# Reading the interface of a nanobody against a PC4-like domain

The target is a Bacillota protein containing a transcriptional coactivator p15 (PC4) C-terminal domain, and the sequence may cover only that domain. The site spans a short helix, nearby loops and several strands.

Target sequence: MMNKPATVRKLPPYRGQPYWEREKPQEAQTDRIALSYYPQAGKLQISLLWPDRETGEKRRGRTVTLDQEDLALHPEARALLADFLEAAE

Starting nanobody sequence: QVQLVESGGGLVQAGDSLRLSCAASGRFDSIYWMGWFRQAPGKERERVASILWEDGDTDYADSVKGRFTISRDNAKRTLYLQMNTLKPEDTAVYYCAARDFDNEEYWGQGTQVTVSS

Predicted complex (target, then binder):
Amino acid sequence: MMNKPATVRKLPPYRGQPYWEREKPQEAQTDRIALSYYPQAGKLQISLLWPDRETGEKRRGRTVTLDQEDLALHPEARALLADFLEAAE
Amino acid sequence: QVQLVESGGGLVQAGDSLRLSCAASGRFDSIYWMGWFRQAPGKERERVASILWEDGDTDYADSVKGRFTISRDNAKRTLYLQMNTLKPEDTAVYYCAARDFDNEEYWGQGTQVTVSS
């Protein structure tokens, strides 16, 4: 198989189907956020929950996606998240 | 418990543009991605494009990249497909699809797109 040059992009896109089509996320929520974890892709989505104006049902809004590979390359950011979660115990 | 209704199909000439819409109703809060699929006579249904609903990330089949654009209007709960530079090989029934977090799939009835040379 051909070796790509060192200029291969730092975050090449998934080949074929995107990750959201390939696996079902594991889900949890609080009163204020919803979490969707894609373990094979290493993605964690964190969405704000807002009441729908018409029904009062909670809807997902603004979303941030965390990437496990990005966090693995930045141990200080990973350590902050670990400290945050430990303090919530 | 989610209902999808496509509209915007029709007969057009090669090179024309067409915009498909898919209106969603019901319990939409559980939908995590939506997409467009198409099926031509004698062929298997194929994916065209999809969007991760709240995130906004998109993906396209190679055959439509640069010509088709998937988008959504969150306030109207509506998915769109802008189809530019249409070719006869784009002729198909186009289906709107959604998947919820319980892995249930929802499909519209389809809208016919016919592109004549």
């Amino acid at each position: 198989m051909m070796n790509k040059p060192a200029t291969v992009r730092k975050l090449p896109p998934y080949r074929g189907q995107p990750y959201w089509e390939r696996e079902k996320p594991q889900e949890a929520q609080t009163d204020r956020i919803a979490l969707s974890y894609y373990p094979q892709a290493g993605k964690l989505q964190i969405s704000l929950l807002w009441p729908d104006r018409e029904t009062g049902e909670k809807r997902r809004g603004r979303t941030v996606t965390l990437d496990q590979e990005d966090l693995a390359l930045h141990p200080e950011a990973r350590a902050l998240l670990a400290d945050f979660l430990e303090a919530a115990e | 418990q989610v209902q999808l209704v496509e509209s915007g199909g029709g007969l057009v000439q090669a090179g024309d543009s067409l915009r498909l819409s898919c209106a969603a109703s019901g319990r939409f809060d559980s939908i995590y991605w939506m997409g467009w699929f198409r099926q031509a006579p004698g062929k298997e249904r194929e994916r065209v494009a999809s969007i991760l609903w709240e995130d906004g990330d998109t993906d396209y089949a190679d055959s439509v990249k640069g010509r088709f654009t998937i988008s959504r209007d969150n306030a109207k709960r509506t998915l769109y497909l802008q189809m530019n530079t249409l070719k006869p090989e784009d002729t198909a029934v186009y289906y709107c699809a959604a998947r919820d977090f319980d892995n249930e799939e929802y499909w519209g009835q389809g809208t016919q797109v016919t592109v004549s040379s």

Numbering runs sequentially along each chain, without an antibody scheme. Every structure and every effect on binding here comes from computation, not experiment.

Initially, the nanobody gathers around the target's helical Trp20 and Glu21, and also reaches its strand residues Arg60 and Thr65. Each step mutates the nanobody and is compared with the reference, the best design so far.

## Step 1

Problem: Binder Arg27 (CDR1) has no steady contact, Ile51 (CDR2) grazes target Trp20, and Asp102 (CDR3) grazes target Lys24. If I introduce R27Y, I51F and D102Q, does predicted binding go down?

Solution: Yes, it drops. No reliable pose emerges, and such faint original contacts do not explain why.

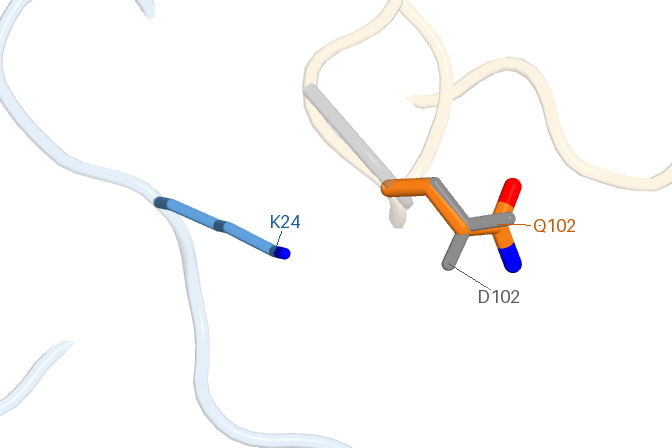
D102Q near target Lys24, overlaid on the reference pose, with the old side chain gray, the new one orange and target residues blue. Dashes in these pictures mark polar contacts in a single prediction; the description keeps to bonds found in a majority of the models.

## Step 2

Problem: Binder Asp29 (CDR1) lies near the like-charged target Glu57, and Ile51 brushes target Trp20. What is the expected affinity change for D29R with I51V?

Solution: A decrease, with the binder's placement uncertain. Arginine could complement target Glu57, but the neighboring Lys58, Arg59 and Arg60 may repel it.

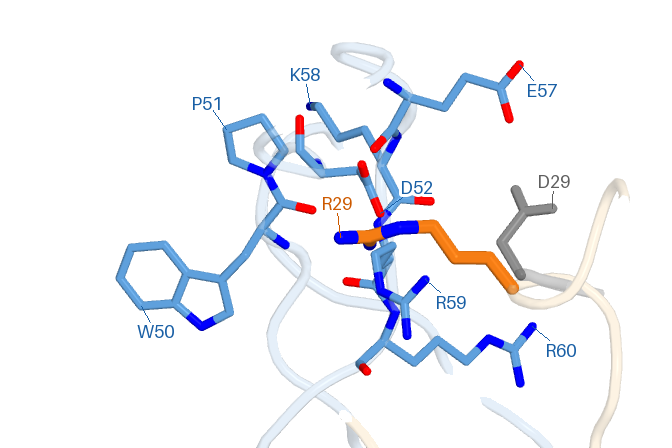
D29R overlaid on the reference pose, near target Glu57, Lys58 and Arg59.

## Step 3

Problem: In CDR3, binder Phe101 rests on target Pro25, Glu27 and Arg60, while Arg99 skims target Glu21. Ile51 skims target Trp20. Say whether I51L, R99W and F101S raise predicted binding.

Solution: They don't; they lower it. The model finds no convincing pose, and the three effects cannot be separated.

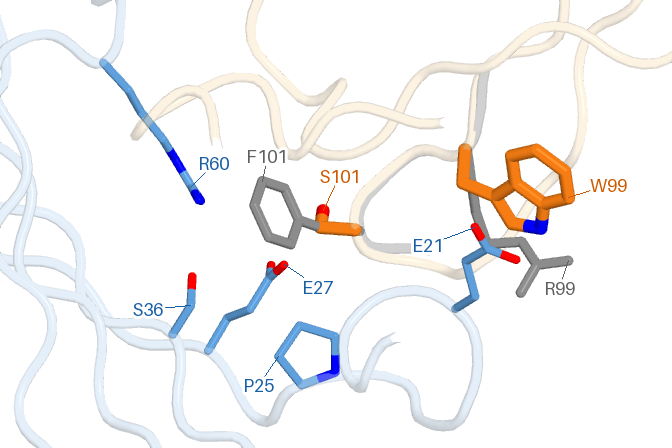
F101S and R99W overlaid on the reference pose, near target Glu21, Pro25 and Arg60.

## Step 4

Problem: Binder Glu54 (CDR2) leans on target Arg60, Arg27 has no lasting partner, and Ile51 grazes target Trp20. With R27E, I51Y and E54L, does modelled binding fall?

Solution: Yes, it falls, and the pose is unresolved. Removing an acid beside the target's arginine may contribute.

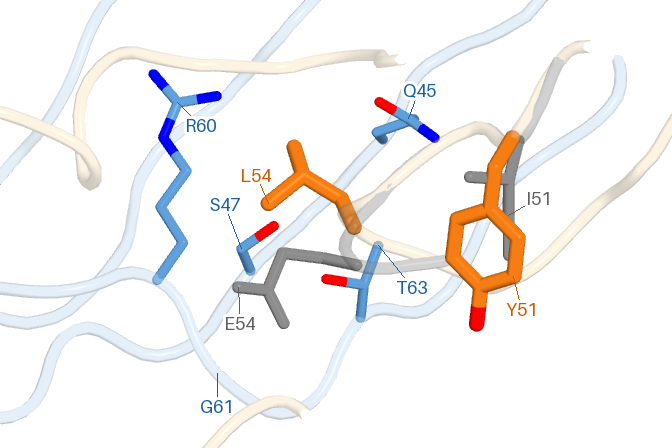
E54L and I51Y overlaid on the reference pose, with target Arg60 and Thr63.

## Step 5

Problem: Binder Asp29 sits near target Glu57, and Asp102 just reaches target Lys24. What affinity change is expected from D29E and D102L?

Solution: A decrease, without a dependable pose. Plausibly, the first mutation preserves a repulsion while the second removes an attraction.

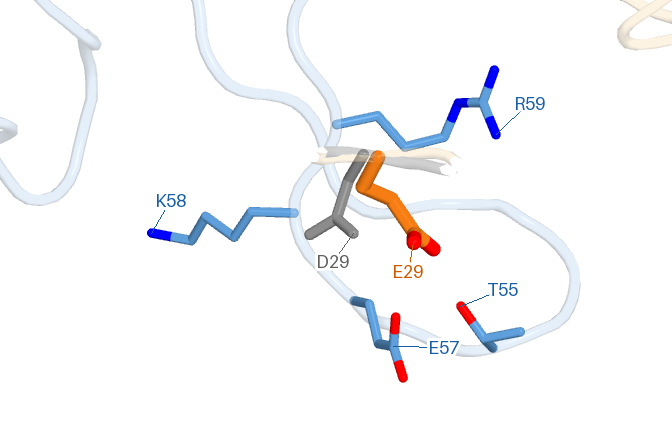
D29E overlaid on the reference pose, near target Glu57 and Arg59.

## Step 6

Problem: In CDR2, binder Leu52 packs against target Tyr19 and Trp20, and Thr58 brushes that tryptophan. Arg27 has no steady contact. Say whether R27G, L52P and T58I raise computed binding.

Solution: They don't; they lower it. No clear pose forms. Proline may sacrifice leucine's hydrophobic packing and distort the backbone.

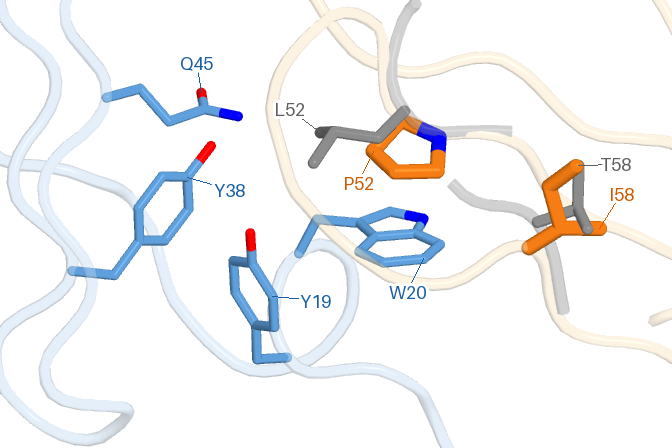
L52P and T58I overlaid on the reference pose, near target Tyr19 and Trp20.

## Step 7

Problem: Binder Asp57 (CDR2) lies against target Trp20, which Thr58 only grazes. If I introduce D57K and T58D, does predicted binding go down?

Solution: Yes, it drops, and the binder cannot be placed reliably. A long lysine may fit poorly where a short side chain meets the ring.

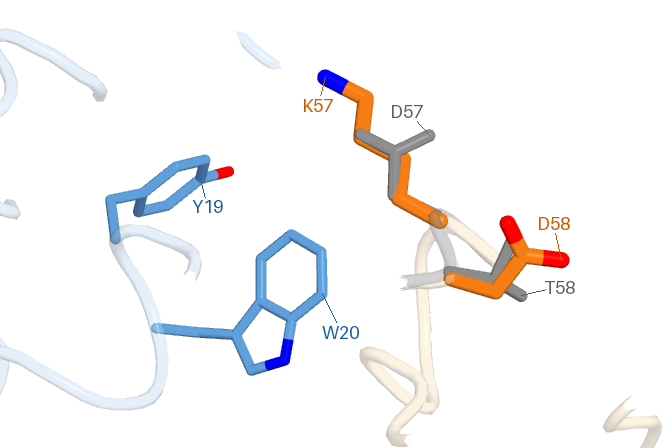
D57K and T58D overlaid on the reference pose, near target Tyr19 and Trp20.

## Step 8

Problem: In CDR1, binder Asp29 is near target Glu57, and Tyr32 rests on target Pro25 and Tyr38. Trp33 packs against target Trp20 and Glu21, hydrogen-bonding to the former's backbone. What is the expected affinity change for D29N, Y32R and W33Y?

Solution: An increase, so this becomes the reference. Asn29 hydrogen-bonds to the backbone of target Lys58 and lies against Arg59. Arg32 retains only target Pro25, and Tyr33 keeps the packing without the hydrogen bond. Relieving repulsion at binder position 29 is a likely, though unisolated, cause.

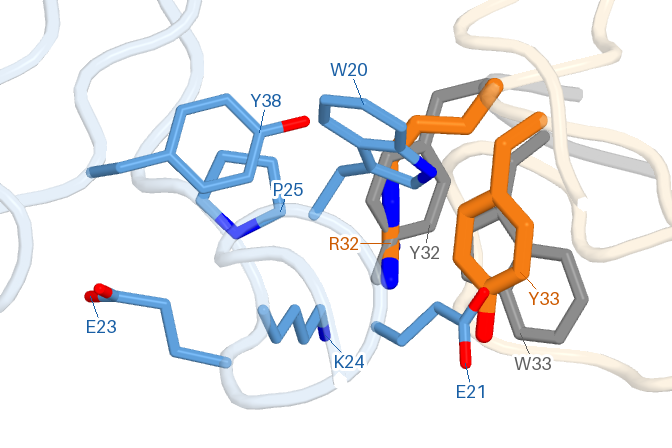
Y32R and W33Y beside target Trp20, Glu21, Pro25 and Tyr38.

## Step 9

Problem: Binder Asn29 bonds to the backbone of target Lys58 and touches Arg59, while Asp57 meets target Trp20. Say whether N29D and D57S raise predicted binding.

Solution: They don't; they lower it sharply, leaving no trustworthy pose. Aspartate probably revives the repulsion with target Glu57, though the serine may also matter.

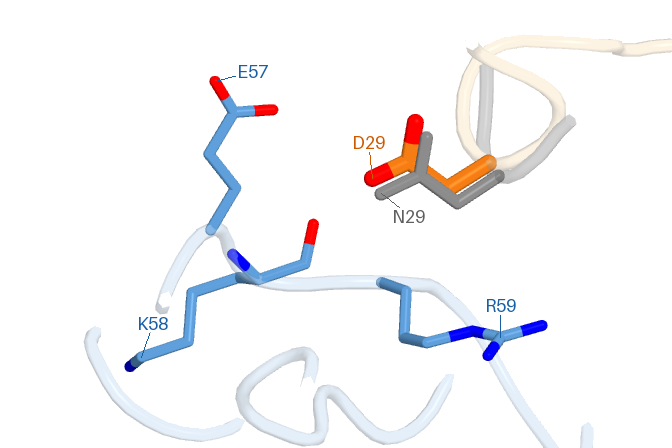
N29D overlaid on the reference pose, near target Glu57, Lys58 and Arg59.

## Step 10

Problem: Binder Asn29 contacts target Lys58 and Arg59, Leu52 contacts target Trp20, and Glu54 contacts target Arg60 and Thr63. Do N29D, L52N and E54D send modelled binding down?

Solution: Yes, it drops steeply, and the pose is uncertain. The restored charge at binder position 29 and the lost hydrophobic leucine are both suspects.

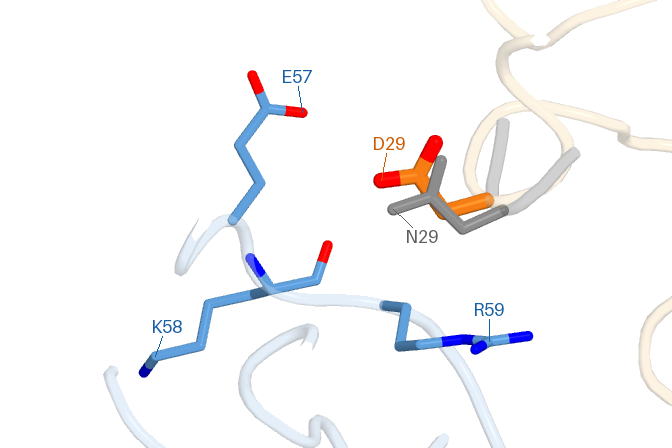
N29D overlaid on the reference pose, beside target Glu57 and Lys58.

## Step 11

Problem: Binder Arg32 touches target Pro25, Ile51 skims target Trp20, and Phe101 packs against target Glu27 and Arg60. What affinity change is expected from R32F, I51L and F101L?

Solution: A large decrease, with no credible pose. Phenylalanine at binder position 32 may suit the charged surroundings less than arginine does.

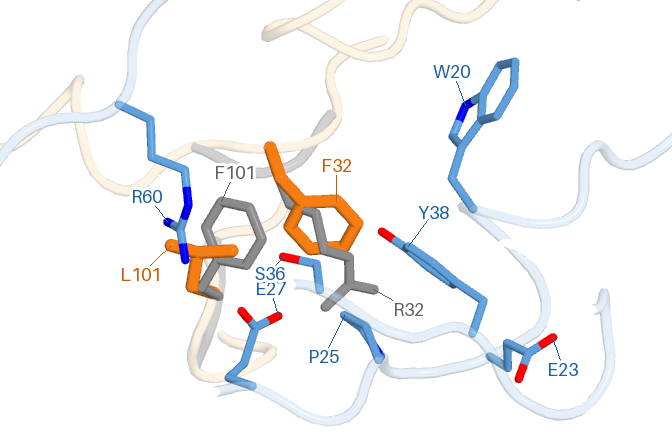
F101L and R32F overlaid on the reference pose, near target Pro25, Glu27 and Arg60.

## Step 12

Problem: Binder Arg32 meets target Pro25, Tyr33 meets target Trp20 and Glu21, and Phe101 meets target Glu27 and Arg60. Say whether R32Y, Y33F and F101L raise computed binding.

Solution: They don't; they lower it. The pose is again doubtful. This step shares F101L and the loss of Arg32 with the previous one, so either could be responsible.

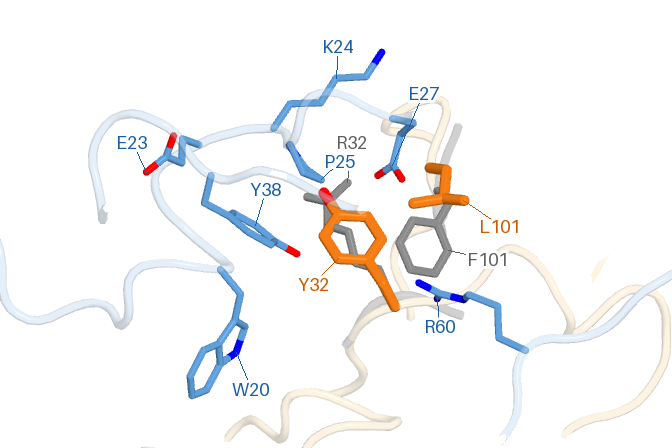
F101L and R32Y with target Pro25, Glu27, Tyr38 and Arg60.

## Step 13

Problem: Binder Glu54 packs against target Arg60 and Thr63, Phe101 against target Glu27 and Arg60, and Asp102 brushes target Lys24. If I introduce E54D, F101S and D102E, does predicted binding go down?

Solution: No, it goes up, giving a new reference. Asp54 keeps its packing and adds a salt bridge to target Arg60. Ser101 grazes target Lys24 and Glu27, and Glu102 grazes Lys24.

Binder Asn29 leaves target Arg59, but it and Ile31 gain backbone hydrogen bonds to target Arg60, while Arg32 bonds to the backbone of target Trp20. The shorter acid and smaller serine may let the loops settle around the target's arginine. E54D and F101S each appeared in an earlier loss, so context matters.

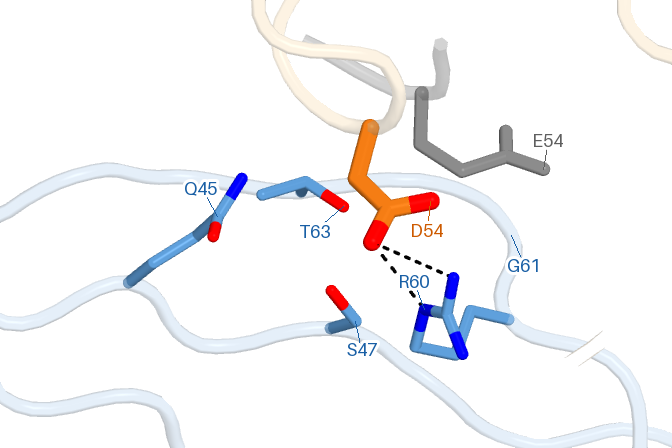
E54D beside target Arg60 and Thr63.

## Step 14

Problem: Binder Ser30 (CDR1) skims target Arg60, Tyr33 packs against target Trp20 and Glu21, and Glu102 skims target Lys24. What is the expected affinity change for S30N, Y33F and E102L?

Solution: A decrease. Phe33 preserves the packing, but Asn30 and Leu102 find no steady partners. Binder Arg27 gains a salt bridge to target Glu57, while Asp55 loses its packing on target Thr63. Losing tyrosine's hydroxyl or the acid near target Lys24 may be the cost.

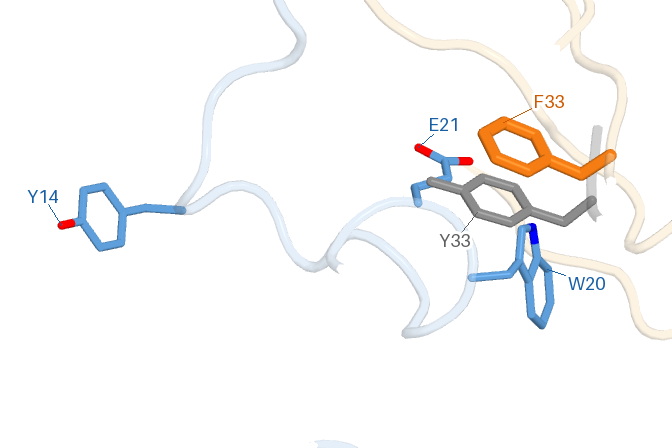
Y33F beside target Tyr14, Trp20 and Glu21.

## Step 15

Problem: Binder Tyr33 rests on target Trp20 and Glu21, and Asp57 also touches Trp20. Say whether Y33W and D57N raise predicted binding.

Solution: They do, and both enter the reference. Trp33 regains its hydrogen bond to the backbone of target Trp20, and Asn57 keeps the packing. Binder Arg32 forms a salt bridge with target Glu27, despite nearing the like-charged Arg60, and Arg99 bonds to the backbone of target Glu21. The three hydrogen bonds gained in step 13 disappear.

Tryptophan's combination of packing and hydrogen bonding may explain the gain, which would suggest that step 8 improved despite W33Y.

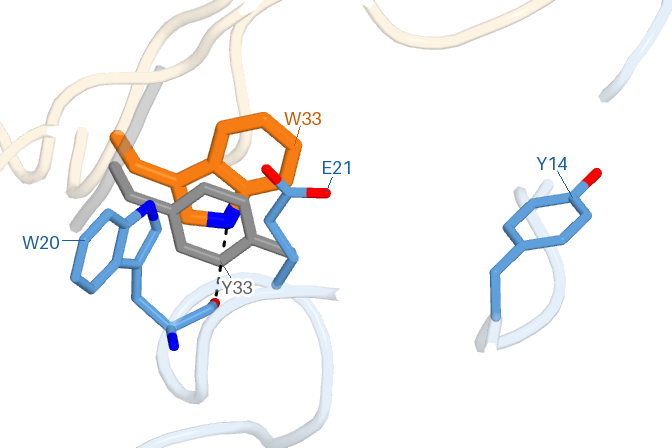
Y33W beside target Tyr14, Trp20 and Glu21.

## Step 16

Problem: Binder Asp55 (CDR2) touches target Thr63 and hydrogen-bonds to Thr65, while Asn103 (CDR3) lies against target Lys24. With D55M and N103W, does computed binding fall?

Solution: Yes, it falls a long way, and the pose shifts. Met55 packs against target Arg60 and Thr63 without the hydrogen bond, and Trp103 covers target Glu23, Lys24 and Pro25. Binder Asp54 trades target Arg60 and Thr63 for a salt bridge with Arg59, and Leu52 loses target Tyr19. New framework contacts with target Arg9 and Pro12 apparently cannot compensate for a displaced CDR2.

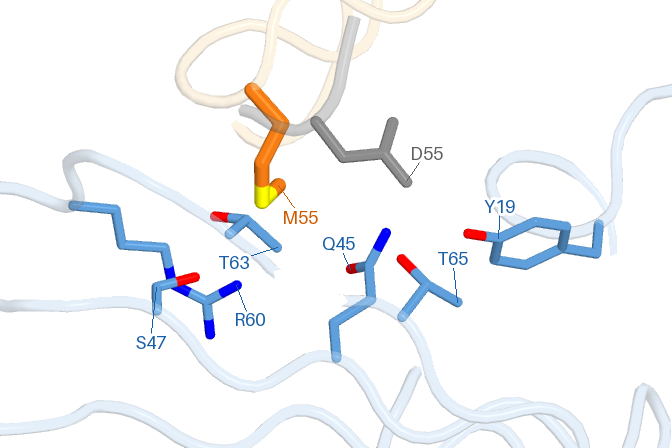
D55M with target Arg60, Thr63 and Thr65.

## Step 17

Problem: Binder Asn57 touches target Trp20, Arg99 bonds to the backbone of target Glu21, and Glu102 now forms a salt bridge with target Lys24. What affinity change is expected from N57L, R99D and E102M?

Solution: A large decrease, with no reliable placement. The mutations remove a charge pair and probably put an acid near target Glu21.

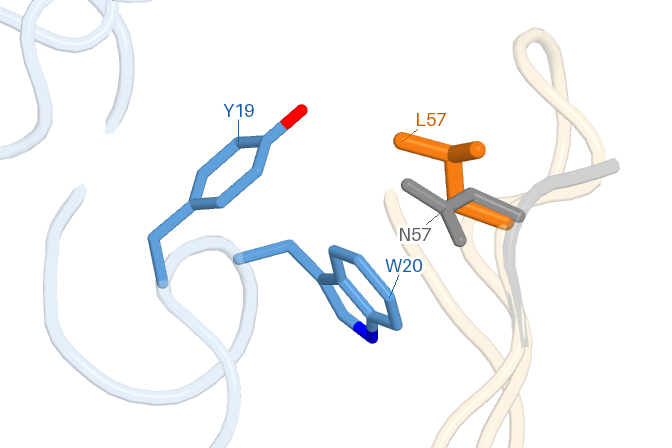
N57L overlaid on the reference pose, near target Tyr19 and Trp20.

## Step 18

Problem: Binder Leu52 packs against target Tyr19 and Trp20. Asp54 contacts target Thr63 and forms a salt bridge with Arg60. Say whether L52Y and D54W raise modelled binding.

Solution: They don't; they lower it greatly. No convincing pose remains. Two large rings may crowd CDR2, and tryptophan cannot supply the salt bridge.

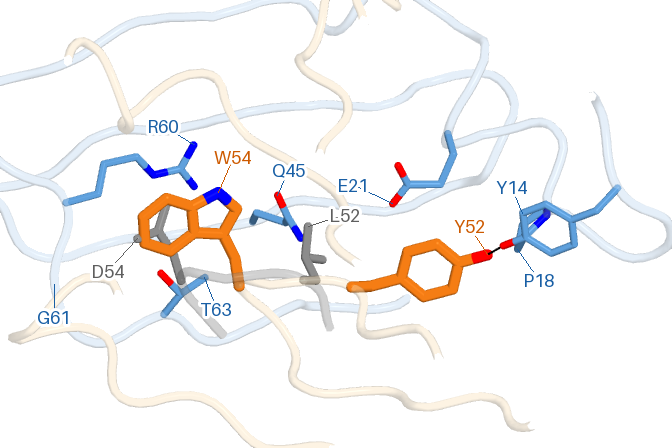
L52Y and D54W with target Glu21, Arg60 and Thr63.

## What this target asks of a binder

The best design is the one from step 15, carrying D29N, Y32R, E54D, D57N, F101S and D102E. Its predicted binding is far better than the start's, and its interface is modelled with confidence.

Final sequence: QVQLVESGGGLVQAGDSLRLSCAASGRFNSIRWMGWFRQAPGKERERVASILWDDGNTDYADSVKGRFTISRDNAKRTLYLQMNTLKPEDTAVYYCAARDSENEEYWGQGTQVTVSS

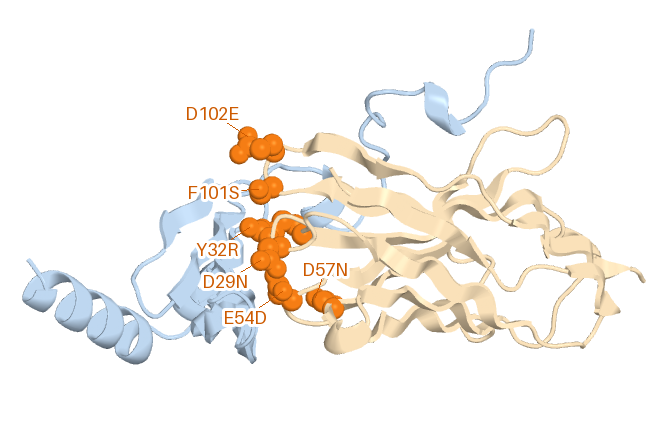
The final complex, with the target pale blue, the binder pale orange and side chains that differ from the start as orange spheres.

Because mutations always came in groups, individual preferences are inferences. Around target Trp20 and Glu21, the predictions favor binder Trp33 for packing and hydrogen bonding, Leu52 for hydrophobic contact and a compact, polar Asn57. Binder Arg99 bonds to the backbone of target Glu21, while the never-mutated Arg47 and Ser50 supply a salt bridge and hydrogen bonds.

Along the target's strands, they favor short binder acids: Asp54 for target Arg60 and Asp55 for target Thr65. They also favor neutral binder Asn29, which ends up hydrogen-bonded to target Glu57, and Arg32 opposite target Glu27. In CDR3, Glu102 pairs with target Lys24, and a small serine suffices at position 101.

The predictions argue against a charge at binder position 29, hydrophobic replacements for the acids at 54, 55 and 102, and changes to Leu52. Ile51 is also best left alone, since every variant altering it fares worse, although its slight contact does not explain why.